Student: The target is an antibiotic biosynthesis monooxygenase from Rhodobacterales.

Target sequence: MFARITPFQLKPGTTDAAMAKADELKPKIMGLPGMQAFTVAADENGKGYTIAVGESRETSDGNMEQARAIWGEMAEFLAEMPTPEGYDRVRHWDN

Starting minibinder: SFLDQLSEEQLEELIEEGVALLIALTAIYKSIPGAEENPPIDNAYISLAARLWDAIVALQRALRRARRARGGDPDDFSDLFDRAARRANN

Modelled complex:
């Protein structure tokens, strides 16, 4: 397993619109090769994280251009371009 | 880095222009019927958006370094992104 975690900051007042846009992007995000789980969380001030859990570093690295293009569709809501962080030690537990 | 030779004003202008271009490119792509199912169009969009993304991030890093060097606030980009969105919609 490999996790790509991206801290982000949205423009003030745009959180609900950005989350609705993320809902529209769900098929593209979940269709990425090797995607196992995806979480997006944001607060009322637009601060948040995405957590993408994939099967390997290799599949996650192979998705980077597509992932950047998906983030490009969010650019109108962003207060800055975020930088993803990769983690090769992952524990993901579902109920 | 050659970006460290640019002034803060030049870096700010490049970020604003880059973000505006990314927003406009995405709007054009979304306006083309069937773009996601047309590999030449979809692949061109993905490649350009990824390159713009990387360029903007590099410019942001350089601007943060320049602001820190003069004792300014390194993390205030909101005005640049607001101007970029307005530029993209004109």
């Amino acid at each position: 397993m490999f996790a790509r975690i991206t801290p982000f900051q949205l423009k003030p007042g745009t959180t609900d619109a950005a989350m609705a846009k993320a809902d529209e992007l769900k098929p593209k995000i979940m269709g990425l090769p090797g995607m196992q789980a995806f979480t997006v969380a944001a607060d009322e001030n637009g601060k948040g994280y995405t957590i993408a859990v994939g099967e390997s570093r290799e599949t996650s690295d192979g998705n980077m251009e597509q992932a950047r293009a998906i983030w490009g569709e969010m650019a109108e809501f962003l207060a800055e371009m975020p930088t993803p962080e990769g983690y090769d030690r992952v524990r993901h537990w579902d109920n | 880095s050659f970006l460290d030779q640019l002034s803060e004003e030049q870096l700010e202008e490049l970020i604003e222009e880059g973000v505006a271009l990314l927003i406009a490119l995405t709007a054009i792509y979304k306006s083309i019927p069937g773009a996601e199912e047309n590999p030449p169009i979809d692949n061109a969009y993905i490649s350009l958006a990824a390159r713009l993304w990387d360029a903007i991030v590099a410019l942001q890093r350089a601007l943060r370094r320049a602001r820190r060097a003069r004792g300014g606030d390194p993390d205030d980009f909101s005005d640049l992104f607001d101007r970029a969105a307005r530029r993209a919609n004109n």

All structures and binding effects here come from computation rather than measurement.

Binder T26 rests on target E73, A50 on target E65 and R68, and Q60 hydrogen-bonds to the target's M81 backbone. Should I expect T26N/A50Y/Q60I to boost binding?

Tutor: No, expect a steep decline. No reliable bound arrangement emerges. Tyrosine may crowd the target helix, but the three edits can't be separated.

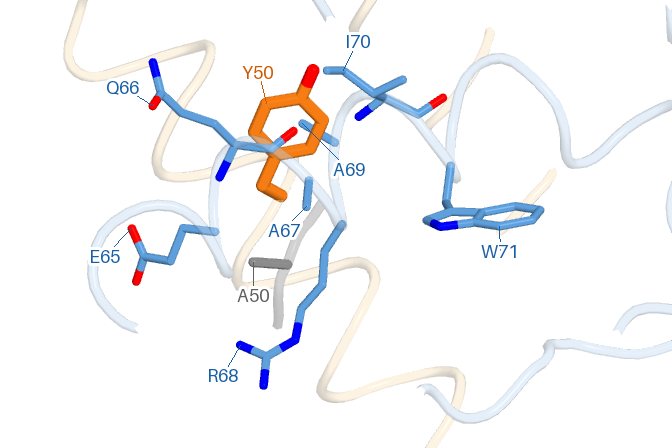
A50Y overlaid on the earlier pose near target E65 and R68, with the old side chain gray, the new one orange and target residues blue. In every panel, a dashed line is a polar contact in that particular model; the text follows the consensus of the predictions, so the two can differ.

Student: Binder W53, in the second helix, contacts target R68, W71, L78, M81 and P82. What happens to binding if we go with W53M?

Tutor: It is predicted to improve, so this candidate becomes the parent sequence. Methionine keeps target R68, W71 and M81, and binder F81 gains a backbone hydrogen bond to target K11. A slimmer hydrophobic side chain may settle in more easily.

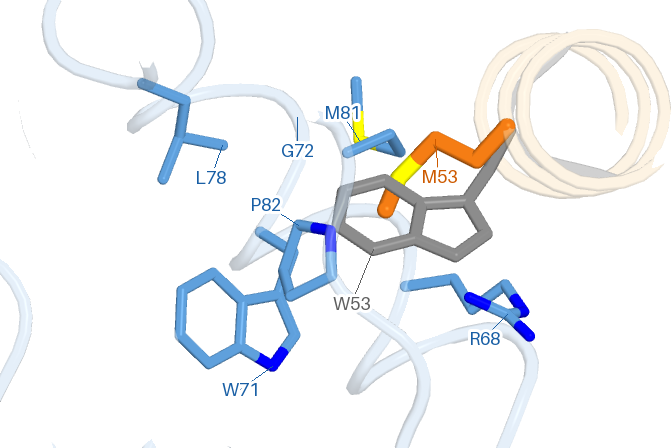
W53M beside target R68, W71 and M81.

Student: Binder Y45 hydrogen-bonds to the target's A69 backbone, and F81 lies against target L78 through M81. Could you tell me whether Y45L/F81Q loses or gains affinity relative to the parent sequence?

Tutor: It loses a great deal of predicted affinity, with no dependable placement on the target. Removing both rings probably costs important packing.

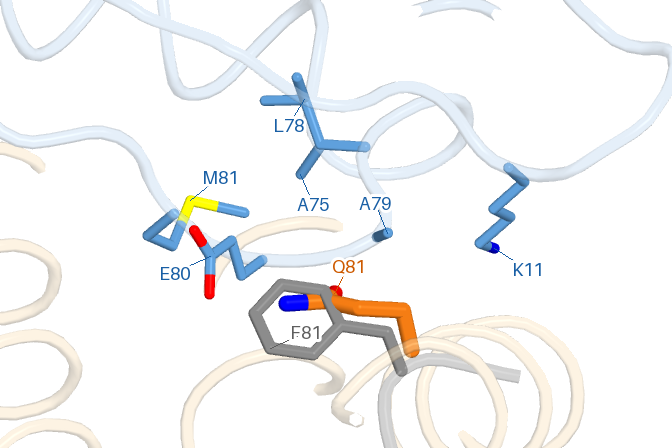
F81Q near target K11 and L78 through M81.

Student: Binder Y29 grazes target K28, and I56 sits against target M81. Is this binder improved by Y29Q/I56V?

Tutor: It appears not; modelled binding worsens. Q29 makes no lasting contact, while V56 still reaches target M81. Valine may cover that methionine less fully, though either edit could be responsible.

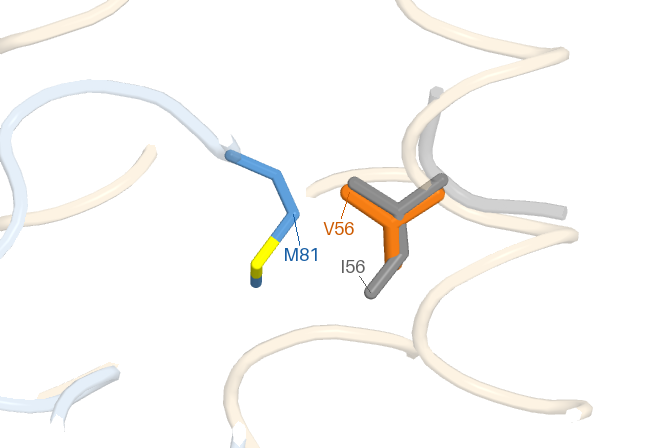
I56V beside target M81.

Student: Binder S78, in the third helix, only brushes target A79. Should I expect S78P to boost binding?

Tutor: No, expect a decline. Proline finds no stable contact, and binder L22, F77 and F81 lose their respective links to target A75, E80 and K11. Its rigid ring may shift the backbone in this parent sequence.

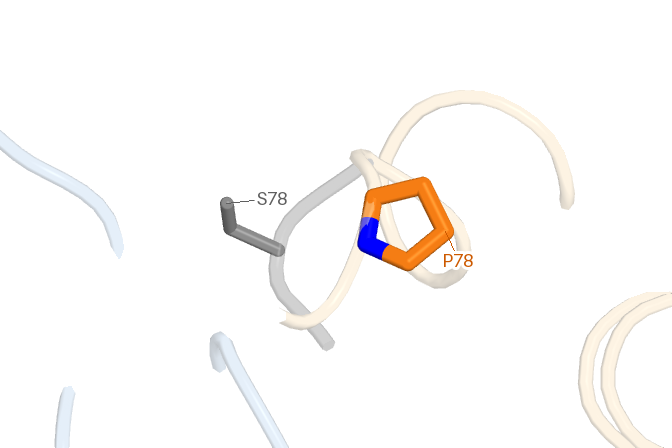
S78P, with the old binder overlaid on the new pose and no target residue near enough to draw.

Student: Binder I32 has no regular partner, I46 meets target E65, Q66 and A69, and M53 meets target R68, W71 and M81. What happens with I32M/I46L/M53F?

Tutor: Predicted binding gets weaker. M32 stays out of contact and F53 adds target P82 and P84, but L46 only skims its partners. Looser packing at binder position 46 may outweigh anything the ring adds.

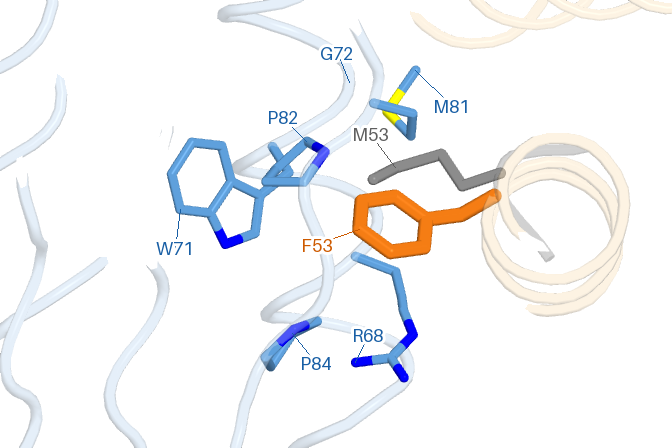
M53F among target R68, W71, M81, P82 and P84.

Student: Binder A50 faces target E65 and R68, and I56 faces target M81. Does A50Y/I56V gain or lose affinity?

Tutor: It loses affinity in the prediction. Both positions keep their partners, but binder F81 loses its hydrogen bond to target K11. Tyrosine's bulk might nudge the binder aside, although valine could also contribute.

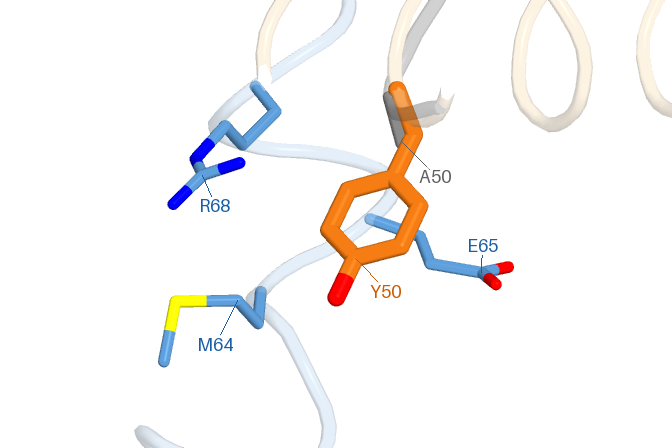
A50Y beside target M64, E65 and R68.

Student: Binder Y45 both leans on target A69 and bonds to its backbone. Is the binder improved by Y45Q alone?

Tutor: It appears not; computed binding worsens sharply. Glutamine holds no consistent contact, and binder L22 leaves target A75. Hydrogen-bonding ability seems insufficient without tyrosine's reach and flat surface.

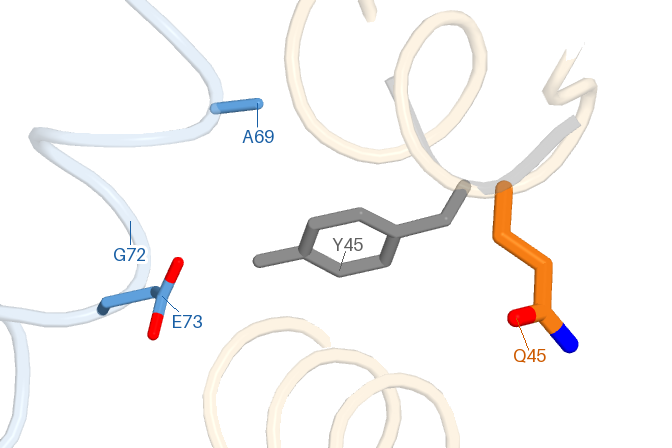
Y45Q near target A69, G72 and E73.

Student: Binder T26 touches target E73, K30 forms a salt bridge with it near the target's positive K21 and K28, and A49 touches target A69. Should I expect T26S/K30Y/A49M to boost binding?

Tutor: No, expect a large decline. Y30 hydrogen-bonds to target K28 and E73, and M49 retains target A69, but S26 hardly reaches its partner. The lost salt bridge and threonine packing may outweigh the relief from repulsion, or methionine may be too bulky.

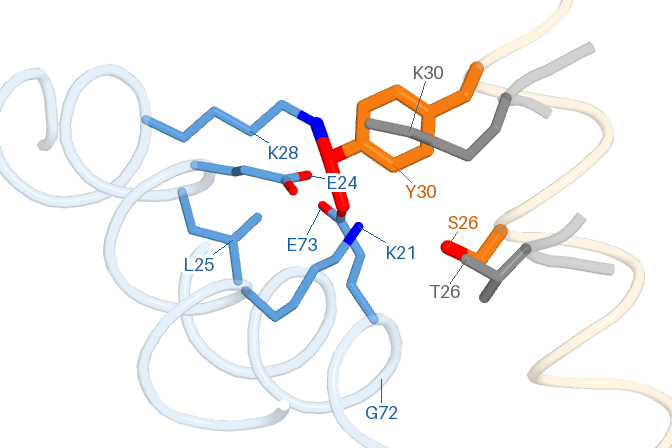
K30Y and T26S near target K21, K28 and E73.

Student: Binder M53 contacts target R68, W71 and M81, while D76, in a binder loop, has no settled contact. What happens if we go with M53F/D76P?

Tutor: Predicted binding improves, and both edits enter the parent sequence. F53 adds target P82, P76 meets target Q9, and binder F77 forms a backbone-to-backbone hydrogen bond with target A79. Phenylalanine may fill the hydrophobic patch while proline steadies the loop, but neither earns the credit alone.

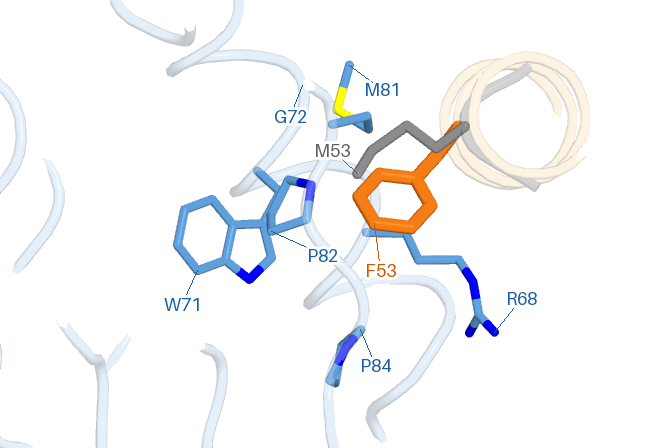
M53F beside target R68, W71, M81 and P82.

Student: Binder F53 now touches target R68, W71, M81 and P82, and S78 shares a backbone hydrogen bond with target A79. Could you tell me whether F53W/S78D loses or gains affinity?

Tutor: It is expected to lose heavily. W53 adds target P84, but binder D78 and F77 both lose their backbone bonds to target A79. Tryptophan may be oversized, consistent with W53M, and aspartate may disturb the backbone pairing.

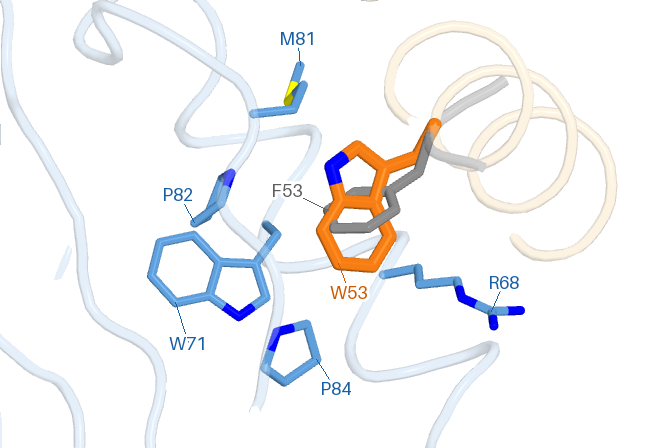
F53W among target R68, W71, M81, P82 and P84.

Student: Binder L21 lacks a stable contact, S78 has that bond to target A79, and A85 grazes target K11. Is the binder improved by L21K/S78P/A85V?

Tutor: It appears so in the prediction, and this candidate becomes the parent sequence. K21 remains unengaged, P78 rests on target A79, and V85 reaches target E76. Binder P76 and F77 also gain packing against target E80. S78P was unfavorable alone, so either the remodelled loop now accommodates it or the other edits compensate.

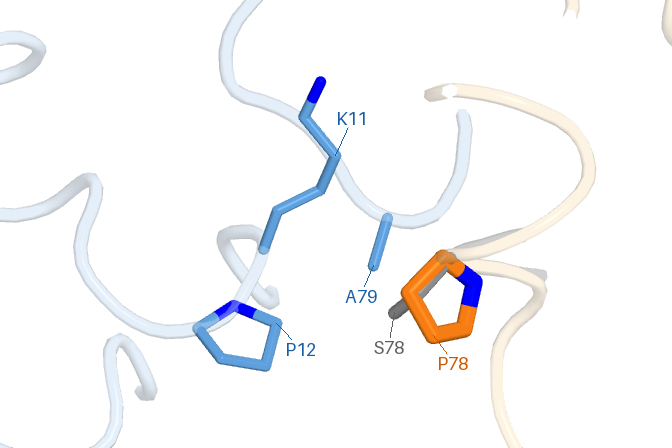
S78P near target K11, P12 and A79.

Student: Binder L22 lies on target G72, and I56 and V57 on target M81. Should I expect L22I/I56L/V57I to boost binding?

Tutor: No, expect a severe drop. I22 and L56 keep their partners, but I57 moves to target T83, and binder D54 loses packing against target R68. The edits preserve hydrophobicity, so shape probably matters here.

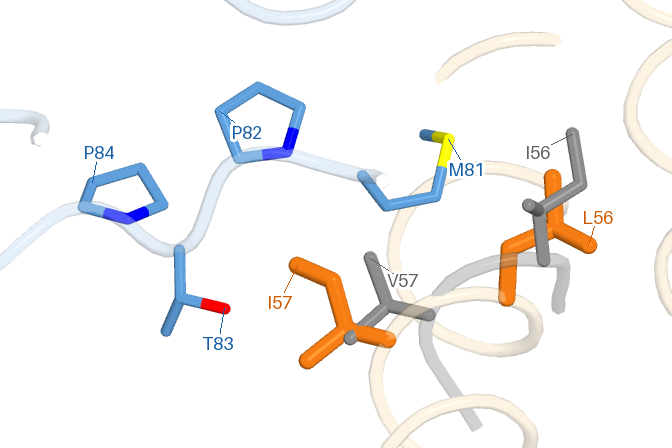
V57I and I56L beside target M81 through P84.

Student: Binder E17 has no persistent contact, V19 brushes target A75, and V85 sits against target E76. What happens with E17I/V19I/V85A?

Tutor: Modelled binding gets weaker. The isoleucines add no contacts, A85 loses touch with the target, and binder D82 loses packing against target K11. This suggests valine helps seat the third helix, though its effect isn't isolated.

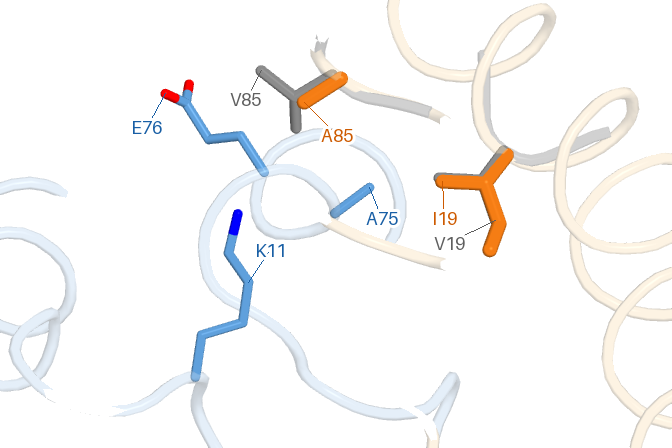
V85A and V19I near target K11, A75 and E76.

Student: Binder A50 still nestles against target E65 and R68. Does A50I lose or gain affinity relative to the parent sequence?

Tutor: It loses substantial predicted affinity. Isoleucine keeps both partners, but binder I46 loses target Q66 and binder A49 loses target A69. A larger side chain probably wedges the helices apart, which also fits both A50Y candidates.

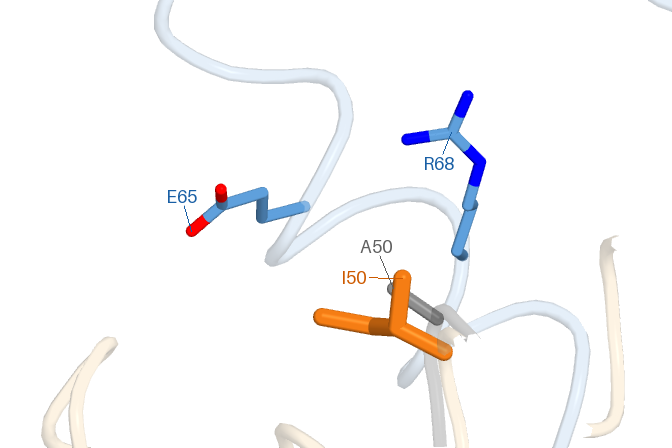
A50I beside target E65 and R68.

Student: Binder Q60 touches target E80 and M81, bonding to the latter's backbone, and F81 covers target L78 through M81. Is the binder improved by Q60Y/F81L?

Tutor: It appears not; predicted binding is far weaker. No trustworthy complex emerges, so blaming the lost glutamine bond or aromatic packing remains an inference.

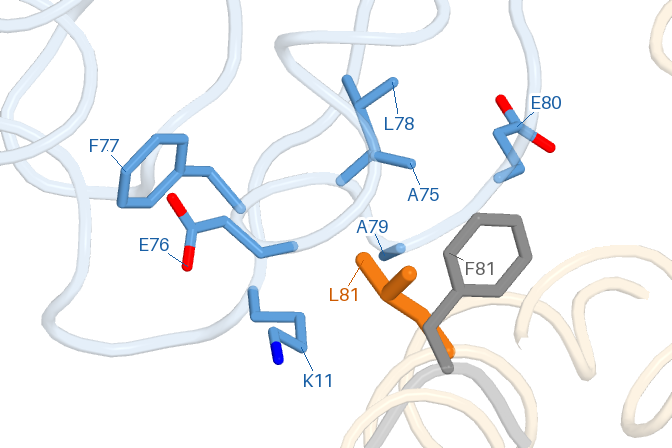
F81L overlaid on the earlier pose near target L78, A79 and E80.

Student: Which candidate is best overall?

Tutor: The one carrying L21K/W53F/D76P/S78P/A85V relative to the start, which it far surpasses in predicted binding.

Its sequence: SFLDQLSEEQLEELIEEGVAKLIALTAIYKSIPGAEENPPIDNAYISLAARLFDAIVALQRALRRARRARGGDPDPFPDLFDRAVRRANN

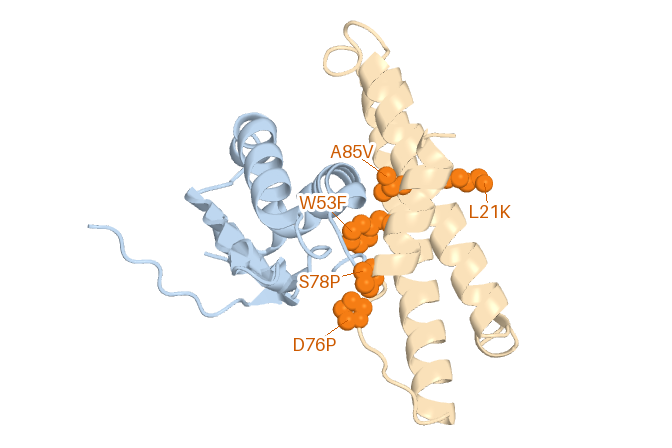
The final complex, with the target pale blue, the binder pale orange and side chains that differ from the start as orange spheres.

Student: What does this target want from a binder?

Tutor: The predictions favor a closely fitted second helix. That means tyrosine at binder position 45 against target A69, isoleucine at 46, and a small alanine at 50 against target E65 and R68. At binder position 53, they prefer methionine or phenylalanine to tryptophan. Binder I56, V57 and F81 supply hydrophobic packing around target M81, while Q60 bonds to its backbone.

At the edges, the favored design keeps salt bridges from binder K30, E36, D54, R64 and D82 to target E73, K28, R68, E80 and K11, respectively. It also has prolines at binder positions 76 and 78 and valine at 85, though these are supported only in combination with other edits.

The predictions argue against bulk at binder position 50 and against losing the ring at 45. Less directly, they discourage replacing binder F81, breaking the backbone pairing with target A79, or treating similar hydrophobic side chains as interchangeable.